Reading an antibody interface with a DUF433 protein

A tyrosine on one of the target's helices lies where the antibody's heavy and light chains meet, and loops from both reach in to touch it. The target is a DUF433 domain-containing protein from Cyanophyceae, and the binder is an antibody Fv. Nothing here has been measured at the bench: every structure and every effect on binding is a computed prediction.

The target sequence is: MQIQDYFNFLAPDDIRIKGSRIGIESVLYEYIYRAKTPEEIAEQFETITLEDVYATILYYIFNPLGFNQR

The starting design is: VH: EVQLEESGGGLVTPGGSLRLSCAASGYTSSSYYASWVRQTPEKRLEWVAFINSGSGDISYPDTVKGRFTISRDDAKNTLYLQMSSLQSEDTAMYYCTREYIPGKPYWGRGTTLTVSS VL: QAVVTQESALTTSPGETVTLTCRSSTGSRALDRFLNWVQEKPDHLFTGLIGAFGKRYAGVPVRFSGSLIGGKAALTITGAQTEDEAIYFCALPVKLRKVFGGGTKLTVL

Here is the predicted structure of the unmutated complex.
């Protein structure tokens, strides 16, 4: 299983967690700007799991040059 | 890519009011977070306002809280800073910034505010 | 509340490796996750260099890297170039607020 398997790449600026309408930018905002824990984020978004939150954070870390949509 | 252009700066007497605008061009979506940052004559950078893309998170430092109001008009792709009760300490170059997470932040060119009698 | 501290000035030469540091009064806990680096060049040209976890933004030359060294955030320029002469600010976002360091003037002679 690769980390990209957690996401649907719907458009260059629209990457969503599989099984949810939640985009990765919503998770990253909570993590980066609100300084929430992955656990708090997972509790906040009913349609995603803690695994999804960690996958989103790791995907962000592994893509240091930004996303290919830009 | 995104380009940001501030406008509305000028010379104001103490106690006065002014509204800054920041227009964006290039690739733009409403899914961004924005800030106003000022650089004082002493070359210090100070954050003065933050607004997110829809949850209603708005934040200010105590130095400007109650005097400055950030807002955005997504239809016009424009960010605003309404400033009132201006003091000499507010003299600075004002920059808007945008961040399209997870991408890089963009900075404008700045607009100068001078508060002087 | 946090005070973010940087060297006021550093001098290097073309081809040398130089490291700028950034310390938070609240300790090192948030630095790897949140601390950003921004470059200011004449005339008032600000460019984001390094974001969360010391990661370079797209378009930033590979000679710039971010890390955590001895409890401080570090910006390392490996093989400095004359065009790297600039003022470098670190910024620490904390819960919808942002605190900037005083900036480091890097001179490349």
């Amino acid at each position: 299983m690769q980390i990209q398997d957690y996401f649907n790449f719907l458009a260059p600026d629209d990457i969503r967690i599989k099984g949810s309408r939640i985009g990765i930018e919503s998770v990253l905002y909570e993590y980066i700007y609100r300084a929430k824990t992955p656990e708090e984020i997972a509790e906040q978004f009913e349609t995603i799991t803690l695994e999804d939150v960690y996958a989103t954070i790791l995907y962000y870390i592994f893509n240091p040059l930004g996303f290919n949509q830009r | 890519e995104v380009q940001l252009e501030e406008s509305g700066g000028g010379l104001v007497t103490p106690g006065g009011s002014l509204r800054l605008s920041c227009a964006a061009s290039g690739y733009t979506s409403s899914s961004y977070y924005a800030s106003w940052v000022r650089q004082t004559p002493e070359k210090r950078l100070e954050w003065v306002a933050f607004i997110n893309s829809g949850s209603g998170d708005i934040s200010y430092p105590d130095t400007v809280k109650g005097r400055f109001t950030i807002s955005r008009d997504d239809a016009k792709n424009t960010l605003y800073l309404q400033m009132s009760s201006l003091q000499s300490e507010d003299t600075a170059m004002y920059y808007c910034t945008r961040e399209y997470i997870p991408g890089k932040p963009y900075w404008g060119r700045g607009t100068t505010l001078t508060v002087s009698s | 509340q946090a005070v973010v501290t940087q060297e006021s000035a550093l001098t290097t030469s073309p081809g040398e490796t130089v490291t700028l540091t950034c310390r938070s009064s609240t300790g090192s806990r948030a630095l790897d996750r949140f601390l950003n680096w921004v470059q200011e060049k004449p005339d008032h040209l600000f460019t984001g260099l390094i974001g969360a976890f010391g990661k370079r933004y797209a378009g930033v030359p590979v000679r710039f890297s971010g890390s955590l060294i001895g409890g401080k955030a570090a910006l390392t320029i490996t093989g400095a170039q004359t065009e790297d002469e600039a003022i470098y600010f670190c910024a620490l976002p904390v819960k919808l607020r942002k605190v900037f360091g005083g900036g480091t003037k890097l001179t490349v002679l």

Binder residues carry H: for the heavy chain or L: for the light chain, and target residues have no prefix. Numbering runs sequentially along each chain. Our tyrosine is Y33, which together with Y29 touches H:Y33, H:F50 and H:I101. The light chain also covers Y31, I32, Y60 and I61. Each variant is made from the running best, initially the starting design.

Can you tell me whether H:Y100D, H:P102D and L:Y57Q together improve or worsen binding? They are predicted to worsen it. In CDR-H3, H:P102 rests against Y60 and F67 while H:Y100 has no lasting partner, and L:Y57 in CDR-L2 grazes L65. The variant cannot be placed reliably on the target. A charge beside aromatic rings may be costly, but we cannot single out any one mutation, and all are dropped.

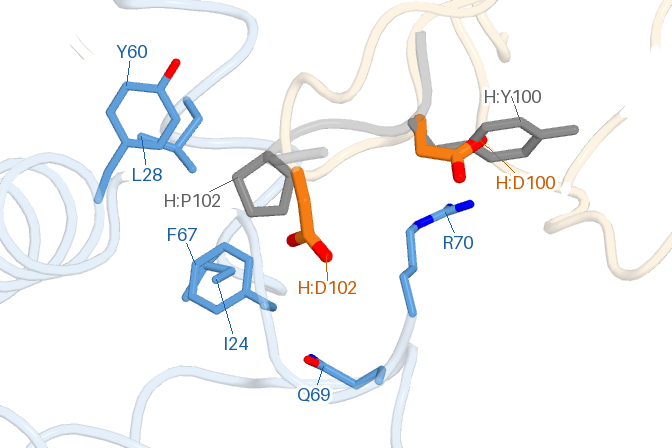
H:P102D and H:Y100D are overlaid on the earlier pose near Y60 and F67, with old side chains gray, new ones orange and target residues blue. These views use one predicted model apiece and draw its polar contacts as dashes; the text goes by what most predictions agree on, which may be fewer bonds.

Would H:F50Y be a step backward for this binder? No, the prediction is more like standing still. The CDR-H2 phenylalanine lies against Y29 and Y33, whereas tyrosine, with its added hydroxyl, hydrogen-bonds to Y29. Packing seems to be traded for a polar contact of similar worth, and H:F50 stays.

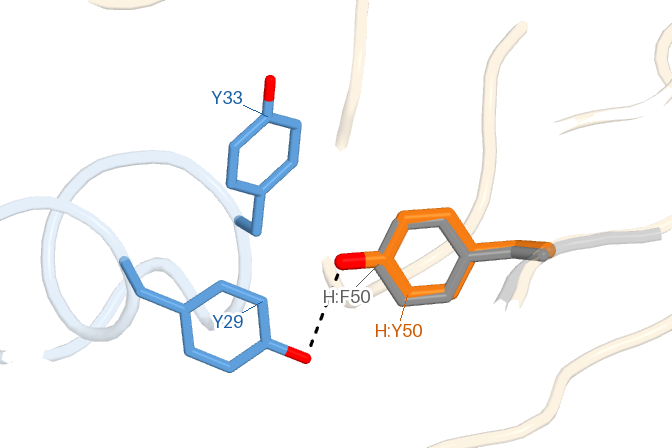
H:F50Y is shown with target residues Y29 and Y33.

Is H:E99T an upgrade over the running best? No, in predicted binding it is a sideways move. The CDR-H3 glutamate hydrogen-bonds to Y33, and the shorter threonine finds no regular partner. H:F50 also loses Y33, while H:I101 gains E25 and L:K55 gains Y60. These changes may cancel, and we keep the glutamate.

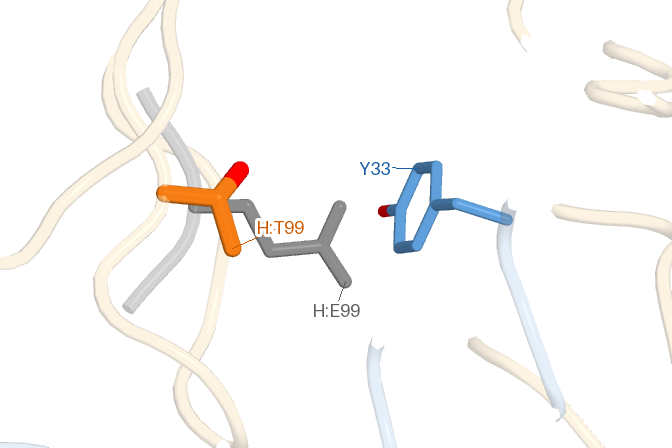
H:E99T is shown beside target Y33.

How does L:F53L alter the way the binder recognises the target? Modelled recognition is essentially unchanged. This CDR-L2 ring touches Y31 and I61, and leucine touches Y60 and I61. Elsewhere H:I101, L:A52 and L:K95 gain contacts, while L:K55 loses P64. A smaller hydrophobic residue appears adequate here, but is not adopted.

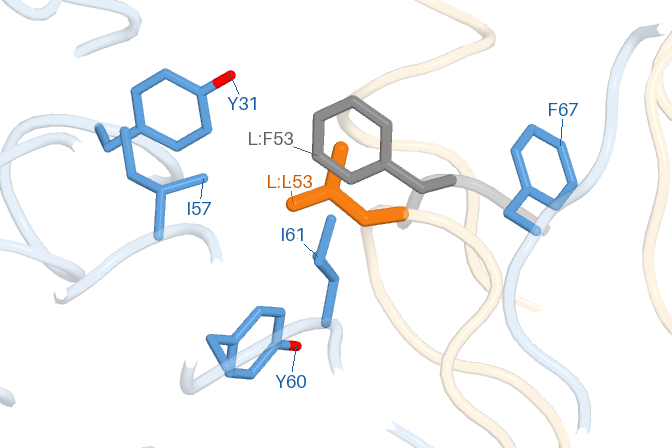
L:F53L is shown among target residues Y31, Y60 and I61.

Does H:Y27Q improve or worsen binding? Neither; the prediction looks neutral. The CDR-H1 tyrosine hydrogen-bonds to D13 and leans on both D13 and R70, while glutamine only brushes R70. Those contacts apparently contribute little, however convincing they look. The running best is unchanged.

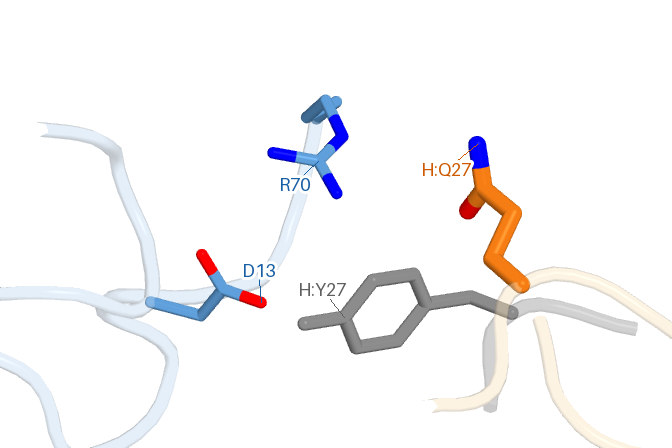
H:Y27Q is shown with target residues D13 and R70.

Would H:Y33R with H:S55I be a step backward? Yes, predicted binding worsens. H:Y33 in CDR-H1 nestles against Y29 and Y33 and hydrogen-bonds to the backbone of E25, whereas H:S55 in CDR-H2 has no stable contact. No trustworthy pose emerges for the variant. Losing the ring is the likelier cause, though the pair does not isolate it, and neither mutation is kept.

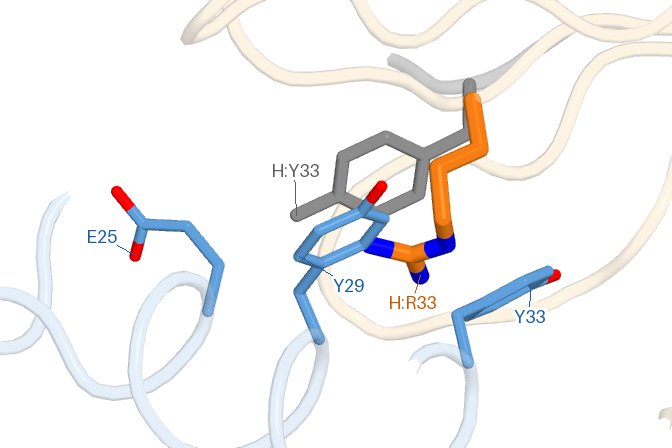
H:Y33R is overlaid on the earlier pose beside target residues E25, Y29 and Y33.

Is L:F34L an upgrade for binding? No, it is computed to be about level. Phenylalanine in CDR-L1 contacts I32, and leucine reaches both Y31 and I32. L:K95 gains a backbone hydrogen bond to Y33, and L:K55 lets go of P64. Either nonpolar side chain seems to serve, and L:F34 remains.

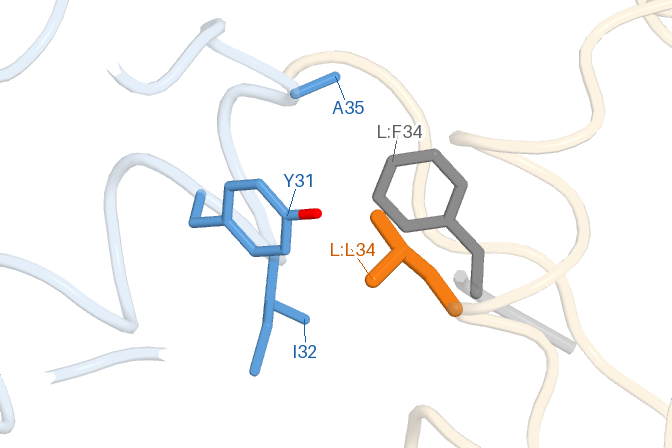
L:F34L is shown with target residues Y31, I32 and A35.

What does L:R29V do to recognition of the target? It is predicted to leave it much the same. Neither arginine nor valine at this CDR-L1 position holds a contact with the target, which probably explains why removing the charge matters so little. We stay with the starting design.

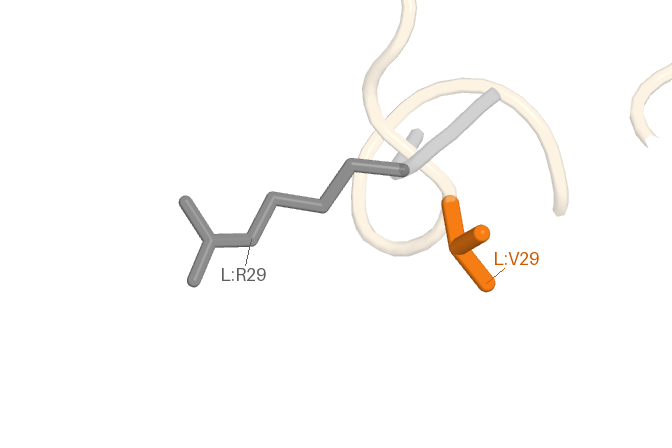
L:R29V is shown with no target residue close enough to draw.

Can you tell me whether H:D57F helps or harms binding? It is expected to harm it. The CDR-H2 aspartate forms a salt bridge with R34 and a hydrogen bond with Y29. The variant's placement is uncertain, but a phenylalanine side chain can make neither interaction, which plausibly accounts for the loss. The aspartate stays.

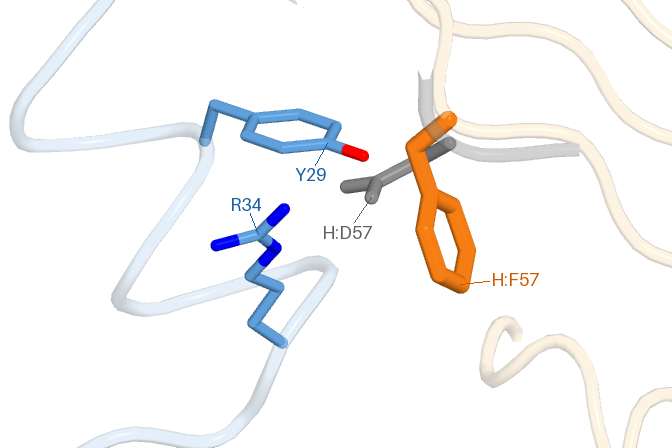
H:D57F is overlaid on the earlier pose next to target residues Y29 and R34.

Would L:A58I set this binder back? No, it is a predicted step forward. Alanine in CDR-L2 scarcely reaches L65, while isoleucine settles against P64, L65 and G66, although L:K55 gives up P64. The larger hydrophobic side chain probably fills space along this target loop. L:A58I enters the running best.

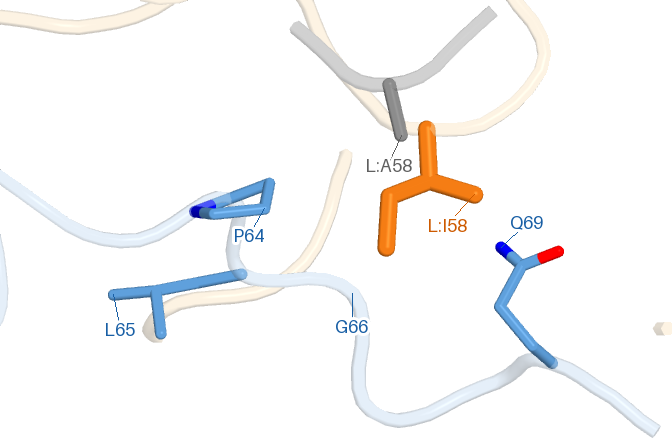
L:A58I is shown with target residues P64, L65 and G66.

Is L:D32N with L:K98W an upgrade over the running best? Yes, it is a predicted upgrade. L:D32 in CDR-L1 has no settled target contact, nor does its replacement. In CDR-L3, however, an unengaged lysine becomes a tryptophan lying against Y33. That aromatic contact is a tempting explanation, though removing the two charges could also matter. Both mutations are carried forward.

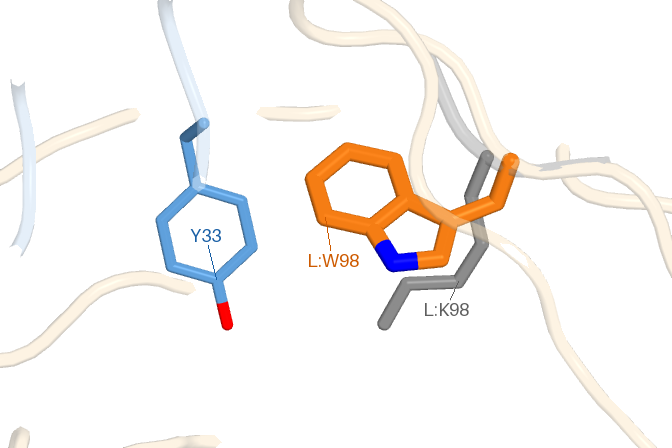
L:K98W is shown beside target Y33.

How does H:Y100D, now on its own, alter recognition? Modelled recognition becomes far worse. The tyrosine has no persistent contact, and aspartate merely skims N68. But look next door: H:I101 loses its packing against L28, Y29 and Y33, even as L:K95 gains a backbone hydrogen bond to Y33. The tyrosine may support the shape of CDR-H3, so a residue can matter without gripping the target itself. We keep it.

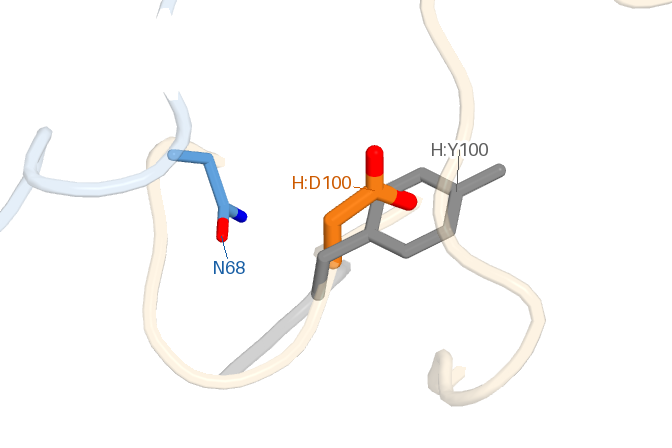
H:Y100D is shown near target N68.

Do H:P102L, L:L31I and L:P93V together improve or worsen binding? They improve it, by prediction. H:P102 touches Y60 and F67, while leucine contacts I24, E25 and Y60, and the backbone hydrogen bond at this position moves from G66 to F67. L:I31 in CDR-L1 is as unengaged as the leucine it replaces. In CDR-L3, proline's packing against Y33 gives way to valine's light touch on I32 and Y33.

Neighbours adjust too: H:I101 exchanges Y29 for I32, H:F50 picks up Y33 and H:Y100 hydrogen-bonds to the backbone of D13, while H:Y27 loses packing with D13 and L:F34 with Y31. Leucine may seat CDR-H3 better, but the credit belongs to the group, and all three are kept.

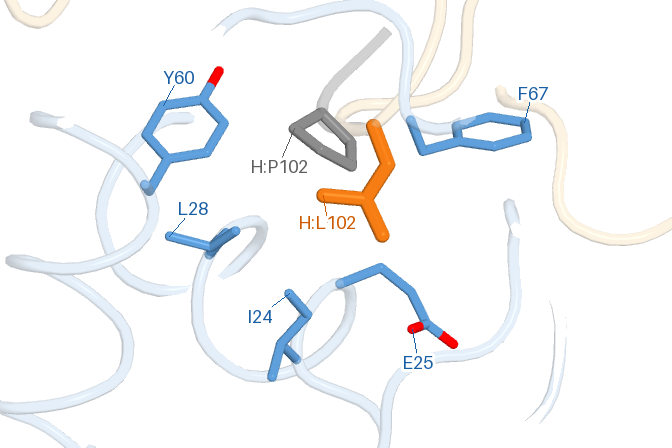
H:P102L is shown among target residues I24, E25, L28, Y60 and F67.

Would H:S29F be a step backward? No, computed binding moves forward. Neither side chain at this CDR-H1 position makes a sustained target contact, so direct packing cannot explain it. Nearby, H:Y32 gains a hydrogen bond to D13, and H:Y33 gains packing and a hydrogen bond with E25, while H:E99 and H:Y100 lose their bonds to Y33 and D13 respectively. Perhaps the phenylalanine repositions its loop. It joins the running best.

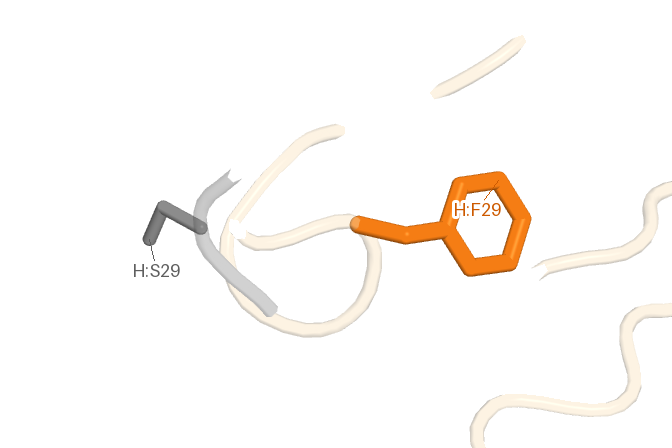
H:S29F is shown with the old binder laid onto the new pose and no target residue near enough to draw.

Is the combination of L:F53L, L:V93A and L:L96G an upgrade? No, it is a large predicted downgrade. L:F53 touches Y31, Y60 and I61, and leucine retains only Y60. In CDR-L3, L:A93 still meets Y33, while L:G96 keeps the backbone hydrogen bond to Y33 but loses leucine's packing against Y33 and R34. The pose shifts, with H:Y33 sliding from E25 to S26 and E30, and H:Y32 releasing D13.

Since L:F53L alone looks neutral in the starting design, suspicion falls on the trimming of CDR-L3, though the surrounding design now differs. None of the three is kept.

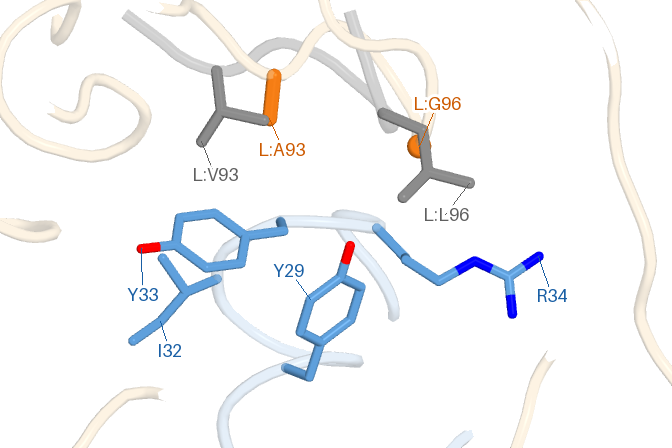
L:L96G and L:V93A are shown with target residues Y29, I32, Y33 and R34.

How does L:Y57D change the way the binder recognises the target? Recognition is predicted to worsen. This CDR-L2 tyrosine now rests on L65, and aspartate does not hold that contact. L:I58 gains N68, but H:Y32 loses its bond to D13 and H:Y33 its hold on E25. A short, charged side chain is probably a poor partner for leucine, and the tyrosine stays.

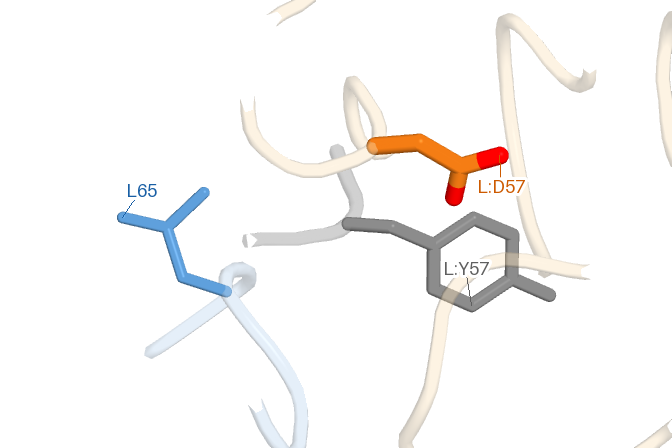
L:Y57D is shown beside target L65.

The best design overall therefore carries H:S29F, H:P102L, L:L31I, L:D32N, L:A58I, L:P93V and L:K98W. It is predicted to bind far better than the start, and its interface is modelled with confidence.

Its sequence is: VH: EVQLEESGGGLVTPGGSLRLSCAASGYTFSSYYASWVRQTPEKRLEWVAFINSGSGDISYPDTVKGRFTISRDDAKNTLYLQMSSLQSEDTAMYYCTREYILGKPYWGRGTTLTVSS VL: QAVVTQESALTTSPGETVTLTCRSSTGSRAINRFLNWVQEKPDHLFTGLIGAFGKRYIGVPVRFSGSLIGGKAALTITGAQTEDEAIYFCALVVKLRWVFGGGTKLTVL

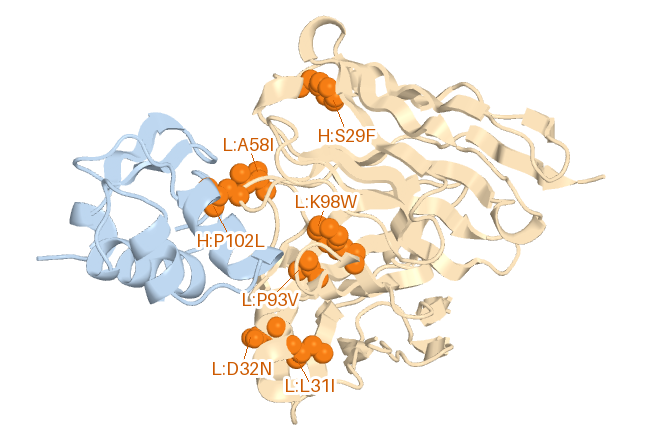
The whole final complex is shown with the target pale blue, the binder pale orange and the side chains that differ from the start as orange spheres.

So what does this target want from a binder? Around Y29 and Y33, the predictions favor aromatic and bulky nonpolar side chains from both chains, at H:Y33, H:F50, H:I101, L:L96 and L:W98, with the carboxylate of H:D57 pairing with R34. They favor hydrophobic cover for the L65 loop from L:Y57 and L:I58. The preferred design also places H:L102 against I24, L28 and Y60, although this residue, like L:W98, is judged only alongside other mutations. Aromatic residues at H:Y100 and H:F29 are favored as well, possibly for shaping their loops.

The predictions are indifferent to the single mutations tried at H:Y27, H:F50, H:E99, L:R29, L:F34 and L:F53. They argue against aspartate in place of H:Y100 or L:Y57, and against exchanging H:D57 for a nonpolar ring. With less certainty, because the evidence comes from combined mutations, they also discourage putting a charge at H:Y33 or shrinking the CDR-L3 side chains that enclose the target's Y33.